# A minibinder against a Trichomonas vaginalis 14-3-3 protein

The target, a 14-3-3 protein from Trichomonas vaginalis: MFDERTTFIYLLNLCFVNPLDVPRVGEEEENVEMMKRVIQANPQLSEPERNLLSCLYKSIINRRREVLRDFDKKFVDEIVDYPNRVQRLDEFREKLVSEIDEHCEDLCKLIETELLPVANNPETRVFYEKMEADYYRYMAENHTGDEKAAIIEKAGSHYETALAISNSELSQASTTALGLTLNYSVFLYEMMDRHQEAIDLAAKSVQETIDLLDTLSDKTYNEATKIIYLLKDNVKNWKERLNL

The starting binder, 69 residues long: SLTKEEKRKEAIKTFNERLKIKKDNNKGKNIEEEIEIILEDFKKFLAKRKGMSEEEIEEVIEKIKKELK

Here is the predicted structure of the unmutated complex.
């Protein structure tokens, strides 16, 4: 008896062992379809399966976000030098933004309709709420005005839900709680302009985790110290930028 | 990573510098119509990509026009 679910998980993992610099035509759509069939067969994803979902959508989104990162600078140059090109550049940017928005909305809908309803432990619920918040944050990057504000509110709502569960149910030195704190502090700093709060939250998390280091397994210790380094680096960079 | 206000200022500075160079390189030519097109495109950029209000944009454009003469 063959098991299609296990086969699709295996194929998805092969796609990430030796990724091509440029995806094959239709590869992204095939991988999303395989992942959706994995979920359809059993939506109670294991930790490796949740990480696979995360890696899949992160790969799709980051490919487009990297192109957009420098786009506004190049666009200003083109406005002056080549006004007849401006419309095509704007159309290209709008296409990339639309693709990002579509994939982010697709993932958030999948989480809400298929994954959260059967997430039966607090760590899994935090993982999914954080994931929704993160992908709303990625959408917000490419919008302005009232649209951006509405997307930021959605991201904030999901972060706050994740924080409430994490604070009451998880060790604050756990990888899940630390990862949530890392991304939420970035959200506070970059999207909400609540700079001092972001610094205070990150620094507090570092200190509390250090106080708990001797209680962690070797695996959790290694993961926690990696996230602590990122939190410390953010605090240092944010303080330097604010001249503190 | 730059703040929203810092990104706005950088974009405006870059545009000013590039527009001045373009005008200087085209002295003796009538490019005033092309400059108006460029200014209108920059207004759209400021509104759509930098989220600036019409009032903020008009202040920026008036300052750019004064510096261009």
């Amino acid at each position: 008896m063959f098991d299609e679910r296990t086969t699709f998980i295996y194929l998805l993992n092969l796609c990430f062992v030796n990724p091509l610099d440029v995806p094959r035509v239709g590869e992204e759509e095939e991988n999303v379809e395989m992942m959706k069939r994995v979920i359809q067969a059993n939506p109670q994803l294991s930790e490796p399966e949740r990480n696979l979902l995360s890696c899949l959508y992160k790969s799709i989104i980051n490919r487009r976000r990297e192109v957009l990162r420098d786009f506004d600078k190049k666009f200003v140059d083109e406005i002056v030098d080549y006004p007849n090109r401006v419309q095509r550049l704007d159309e290209f940017r709008e296409k990339l933004v639309s693709e990002i928005d579509e994939h982010c909305e697709d993932l958030c809908k999948l989480i809400e309709t298929e994954l959260l309803p059967v997430a039966n432990n607090p760590e899994t619920r935090v993982f999914y709420e954080k994931m929704e918040a993160d992908y709303y944050r990625y959408m917000a990057e490419n919008h302005t005005g009232d649209e951006k504000a509405a997307i930021i509110e959605k991201a904030g709502s999901h972060y706050e839900t994740a924080l409430a569960i994490s604070n009451s149910e998880l060790s604050q030195a756990s990888t899940t709680a630390l990862g949530l704190t890392l991304n939420y502090s970035v959200f506070l700093y970059e999207m909400m302009d609540r700079h001092q709060e972001a610094i205070d939250l990150a620094a507090k998390s570092v200190q509390e985790t250090i106080d708990l280091l001797d209680t962690l397994s070797d695996k959790t210790y290694n993961e926690a110290t990696k996230i602590i380094y990122l939190l410390k680096d953010n605090v240092k960079n944010w303080k330097e930028r604010l001249n503190l | 990573s730059l703040t929203k206000e810092e990104k706005r200022k950088e974009a405006i500075k870059t545009f000013n510098e590039r527009l001045k160079i373009k005008k200087d390189n085209n002295k003796g030519k009538n490019i005033e119509e092309e400059i108006e097109i460029i200014l209108e495109d920059f207004k759209k950029f400021l509104a759509k990509r930098k989220g600036m209000s019409e009032e903020e944009i008009e202040e920026v454009i008036e300052k750019i026009k004064k510096e261009l003469k």

The site centres on a hydrophobic patch formed by target F75, V76, I79, V80 and P83, bordered by the acidic D72, D77, D81, D90 and E94. The binder's first two helices cover the patch with F15, I38 and F45, and meet the acids with R18, K48, R49 and K50. Its N-terminal end reaches target R241.

All structures and effects on binding here are computed estimates, presumably reasonable but not measured. Each mutant is made from, and compared with, the best design so far.

## The hydrophobic patch and its borders

A47Q, in the binder's second helix, is predicted to destabilize the complex severely. The alanine only grazes target T144, and with glutamine the binder cannot be placed reliably. So slight a contact does not explain the loss.

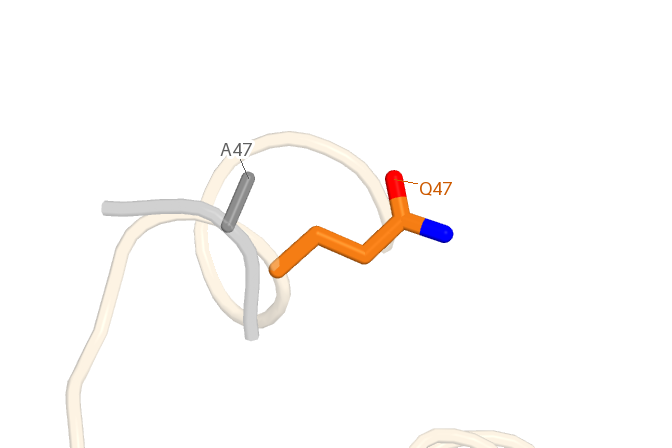
A47Q, with the old side chain gray and the new one orange; target residues, blue in other close-ups, are too distant to be drawn. In every panel, a dashed line is a polar contact in that particular model; the discussion ignores those that don't recur across predictions.

R18H+I38A underperforms badly in silico. On the binder's first helix, R18 lies against target D77 and V80 and forms salt bridges with D77 and D81. On the second, I38 covers target I79, V80 and P83. The mutant has no dependable binding mode. Histidine is shorter than arginine and mostly neutral, while alanine offers little hydrophobic surface, so either edit could be responsible.

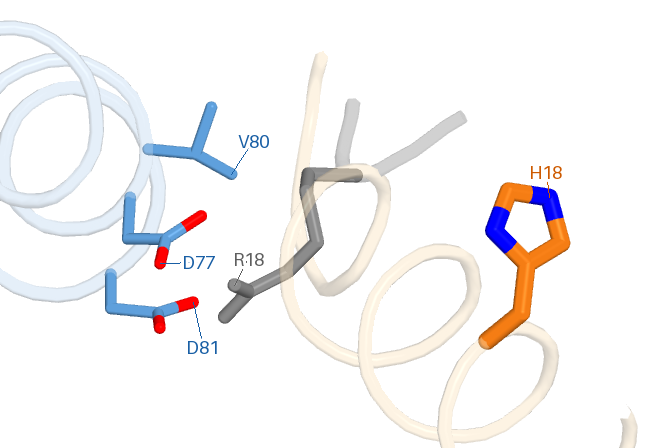
R18H overlaid on the earlier pose, with target D77, V80 and D81.

With F42W, in the second helix, the modelled interaction gets much weaker. The phenylalanine just brushes target V76 and I79, and no convincing complex emerges with tryptophan. The larger ring may disturb the packing of the binder's helices.

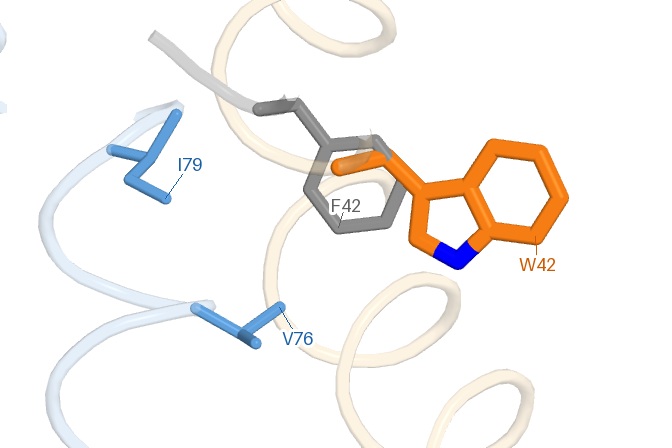
F42W overlaid on the earlier pose, with target V76 and I79.

D41E, one position earlier, is predicted to stabilize the complex greatly. Aspartate touches only target V86, whereas glutamate also reaches I79 and P83, and binder I37 now settles against P83. The extra methylene probably lets the side chain lie along the patch while its charge stays exposed. D41E is carried forward.

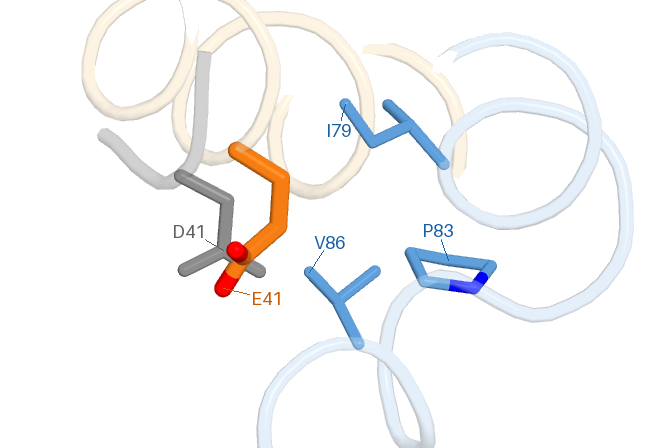
D41E beside target I79, P83 and V86.

I38W+F42M is predicted to be highly damaging. In the best design so far, binder I38 rests on target I79, V80 and P83, and binder F42 now leans on I79. The mutant finds no reliable placement. Tryptophan may crowd the patch, or flexible methionine may give less support than the ring it replaces.

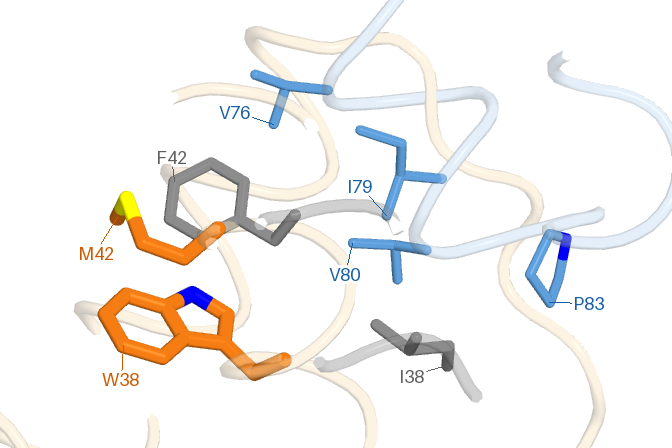
I38W+F42M overlaid on the earlier pose, with target V76, I79, V80 and P83.

The modelled interaction gets weaker with F45I+K50M, both in the second helix. Binder F45 spans target D72, F75, V76 and I79, while isoleucine keeps only F75 and I79. Methionine gives up the salt bridge from binder K50 to target D72, and binder E41 slips off I79. Reduced coverage of the patch is a plausible cause, though this mutant cannot separate the edits.

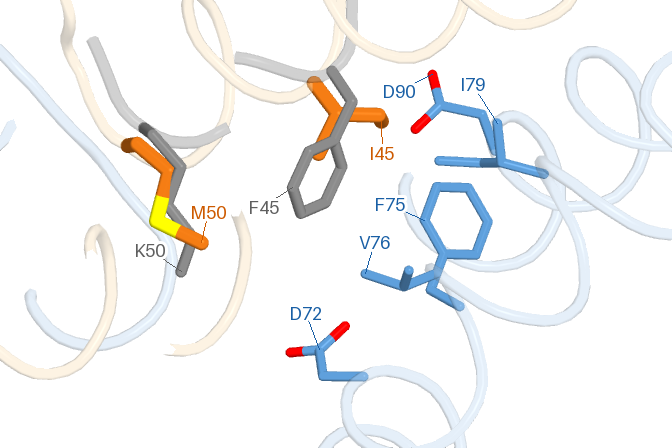
F45I+K50M with target D72, F75, V76, I79 and D90.

## Charged side chains and the core they surround

E6L+K22R, both in the first helix, is predicted to be tolerated, with no clear change. Leucine loses the salt bridge from binder E6 to target R241, while binder L2 gains a contact with target H195. Arginine, like the lysine before it, lies against target V80 and hydrogen-bonds to its backbone.

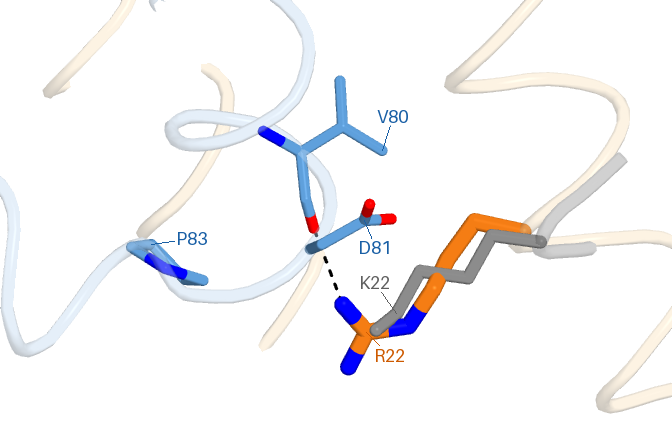
K22R in the double mutant, with target V80, D81 and P83.

K22R alone underperforms by a wide margin in silico. Where lysine holds target V80 and its backbone, the arginine mutant has no trustworthy placement. The contacts do not explain why the same edit is accommodated alongside E6L.

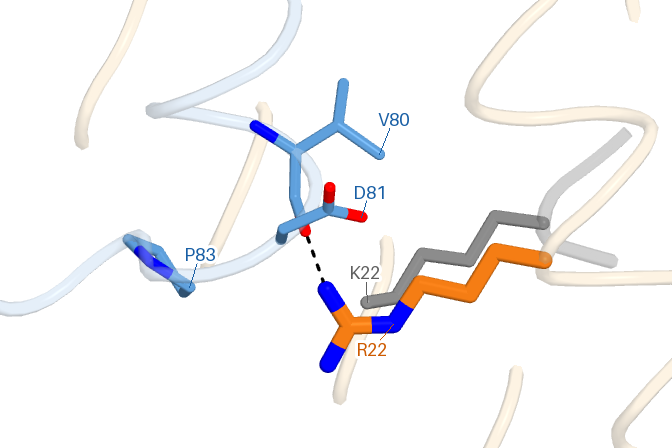
K22R as a single edit, with target V80, D81 and P83.

E6F+K50E leaves the modelled interaction about as strong as before. The salt bridges to target R241 and D72 disappear, and neither new side chain finds a steady partner. Binder E41 also leaves target I79 and binder F45 leaves D72, while binder S1 gains a hydrogen bond to target D193. Both bridges appear dispensable in this design.

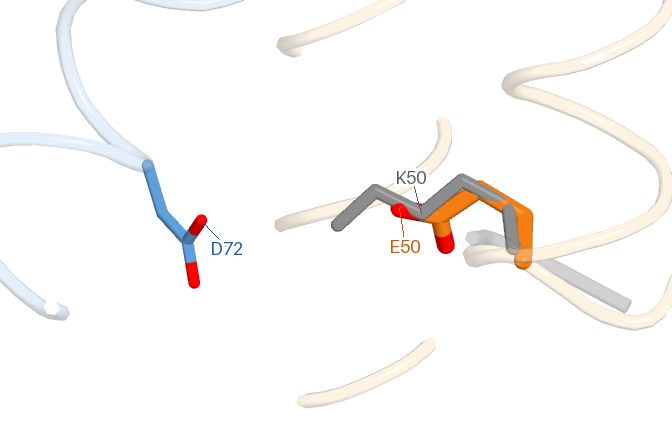
K50E beside target D72.

F42D is predicted to destabilize the complex sharply. The ring that meets target I79 becomes a small charged group, and no credible binding mode remains. Taken with the tryptophan and methionine mutants, this suggests that the position needs both the shape and the hydrophobicity of phenylalanine.

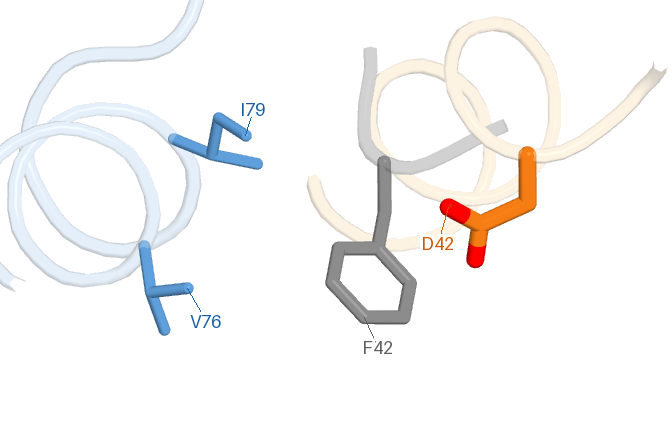
F42D overlaid on the earlier pose, with target V76 and I79.

K50M performs about the same in silico as the best design so far, and is not kept. Methionine still touches target D72, without the charge pairing. This points to F45I as the likelier source of the loss in F45I+K50M.

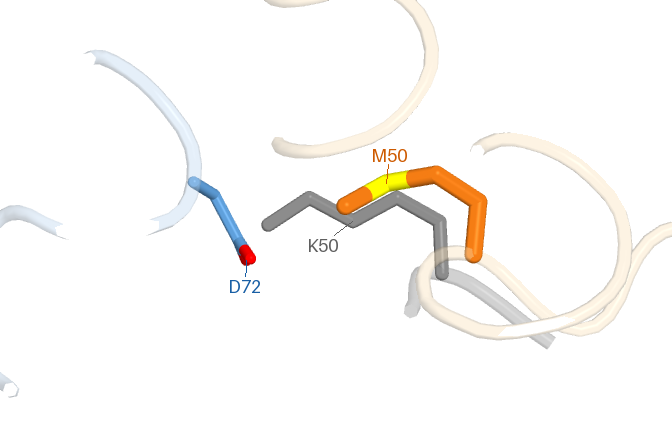
K50M beside target D72.

R18Y+F42M makes the modelled interaction far weaker, and the binder's position becomes uncertain. Tyrosine cannot reproduce arginine's salt bridges to target D77 and D81, and methionine removes the ring next to target I79. Either change could account for the result.

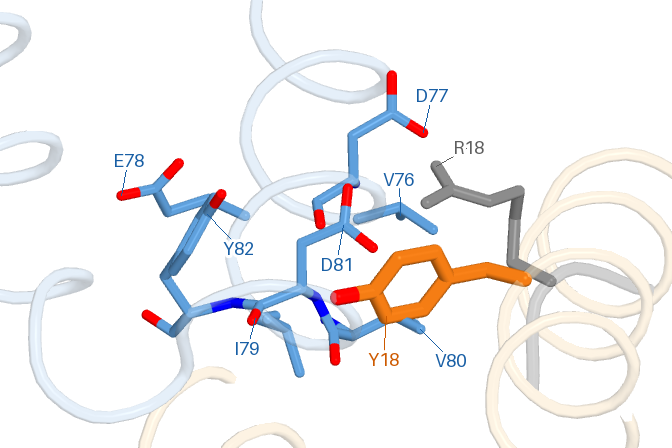
R18Y overlaid on the earlier pose, with the target stretch from V76 to Y82.

S1M+I38Y is predicted to be very damaging. Binder S1, in the N-terminal loop, hydrogen-bonds to target E190 and, through its backbone, to R241, while binder I38 sits on target I79, V80 and P83. No reliable complex is found. Every replacement of I38, smaller or larger, accompanies a large loss, which suggests a close fit, although none is tested alone.

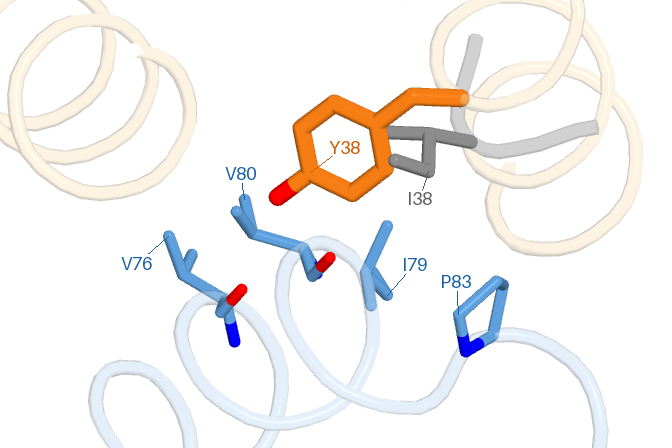
I38Y overlaid on the earlier pose, with target V76, I79, V80 and P83.

## The rim around target D72, D90 and R93

K4F+R49H outperforms the best design so far in silico. In the first helix, K4 has no steady partner, whereas phenylalanine lies against target T144 and K148. In the second, R49 presses against the like-charged target R93, whereas histidine contacts target F75 and R93 and hydrogen-bonds to D90 and R93.

Elsewhere, the backbone of binder S1 bonds to target E190, and binder T3 and K48 settle on target Y189 and D90, respectively, although binder F45 loses target V76. Added packing and relief of charge repulsion may both contribute. Both edits are carried forward.

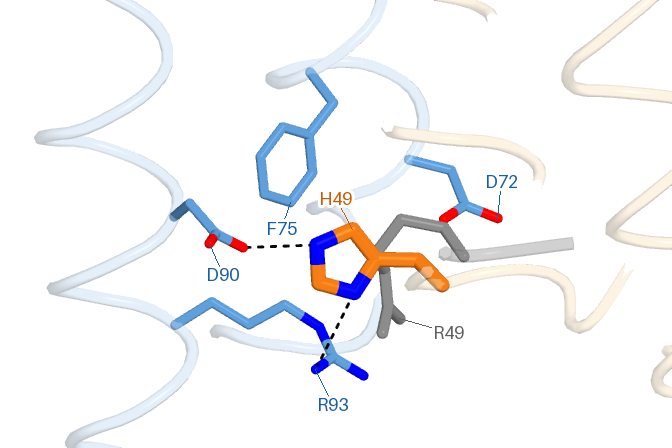
R49H with target D72, F75, D90 and R93.

On this background, K50S is predicted to destabilize the complex greatly. Serine loses the salt bridge to target D72 and only skims T144. Binder E41 comes away from target I79 and P83, and binder S1 loses its backbone bond to target E190. Since K50 is replaceable in the previous design, it may matter more once binder R49 is no longer there to supply another positive charge near D72.

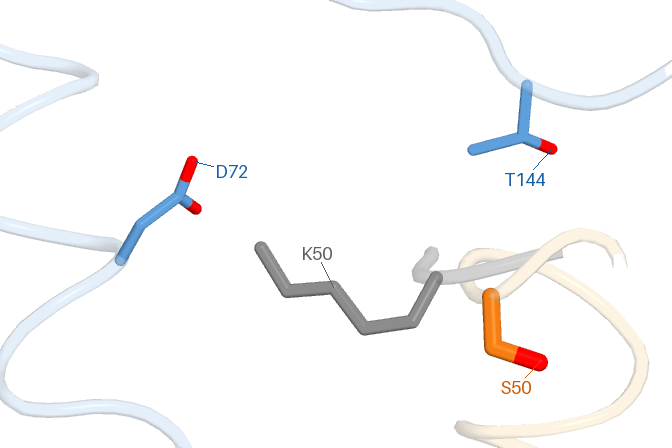
K50S with target D72 and T144.

The modelled interaction gets much weaker with E6S+K50R. The bridges to target R241 and D72 are lost, and arginine merely grazes target T144. Binder S1, L2 and T3 turn to hydrogen-bond with target D193, giving up backbone bonds to E190 and R241 and packing against Y189. A positive charge at position 50 evidently does not guarantee the D72 bridge, but E6S may share the blame.

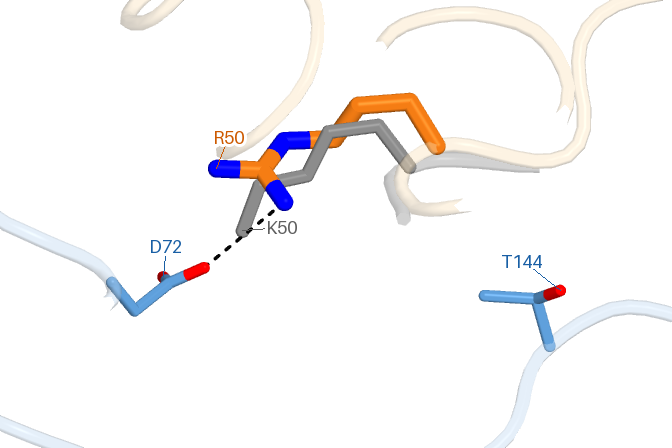
K50R with target D72 and T144.

H49R+E54K underperforms in silico. Arginine forms a salt bridge with target D72, but loses histidine's hydrogen bonds and its contact with target F75, and again brings a positive charge close to R93. Binder F45 regains target V76, while binder E41 loses P83 and binder S1 its backbone bond to E190. Position 54, in the third helix, has no steady target contact with either side chain. The reversal at 49 is therefore the likelier cause, though it is not isolated.

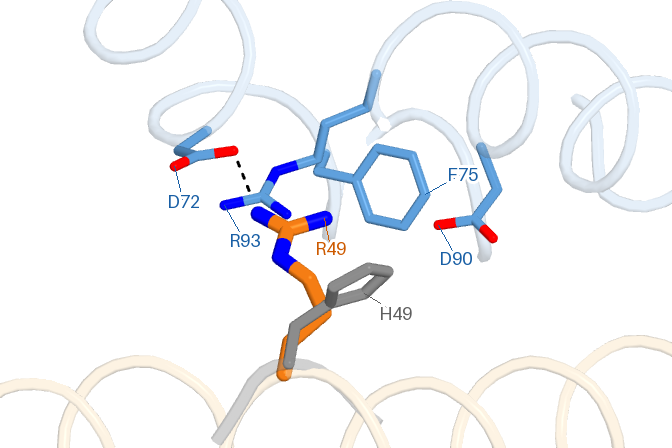
H49R with target D72, F75, D90 and R93.

## The whole interface

The best design overall is D41E+K4F+R49H, which far outperforms the start in silico and has a confidently predicted interface: SLTFEEKRKEAIKTFNERLKIKKDNNKGKNIEEEIEIILEEFKKFLAKHKGMSEEEIEEVIEKIKKELK

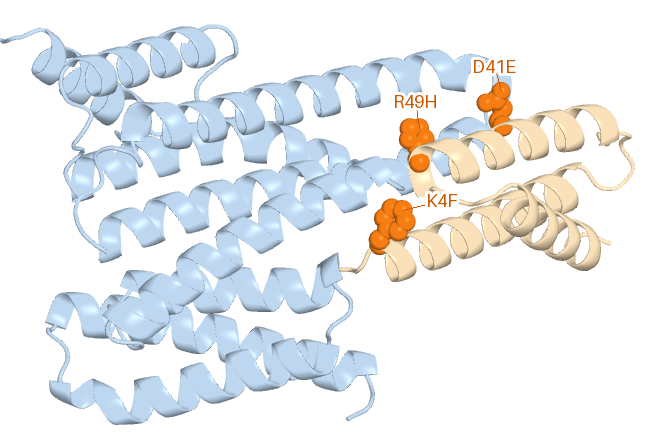
The final complex, with the target pale blue, the binder pale orange and the side chains that differ from the start as orange spheres.

The predictions favor a binder that fits closely over the target's hydrophobic patch from F75 to P83. That means phenylalanine at binder positions 42 and 45, isoleucine at 38, and the longer reach of glutamate over aspartate at 41. Binder T14, F15 and I37 add to this surface but are untested.

Around the patch, they favor binder R18 facing target D77 and D81, and binder K22 at the backbone of target V80. Binder K48, also untested, pairs with target D90 and E94. A mostly neutral, hydrogen-bonding histidine at 49 suits the region beside target R93, in combination with phenylalanine at 4 against target T144 and K148. With that pair in place, lysine is preferred at 50, opposite target D72.

The changes to avoid, by the same predictions, are extra bulk or charge at binder position 42, glutamine at 47 and K22R on its own. Mutants with paired edits also argue, less directly, against resizing I38, shrinking F45, removing the charge at 18 and placing arginine next to target R93.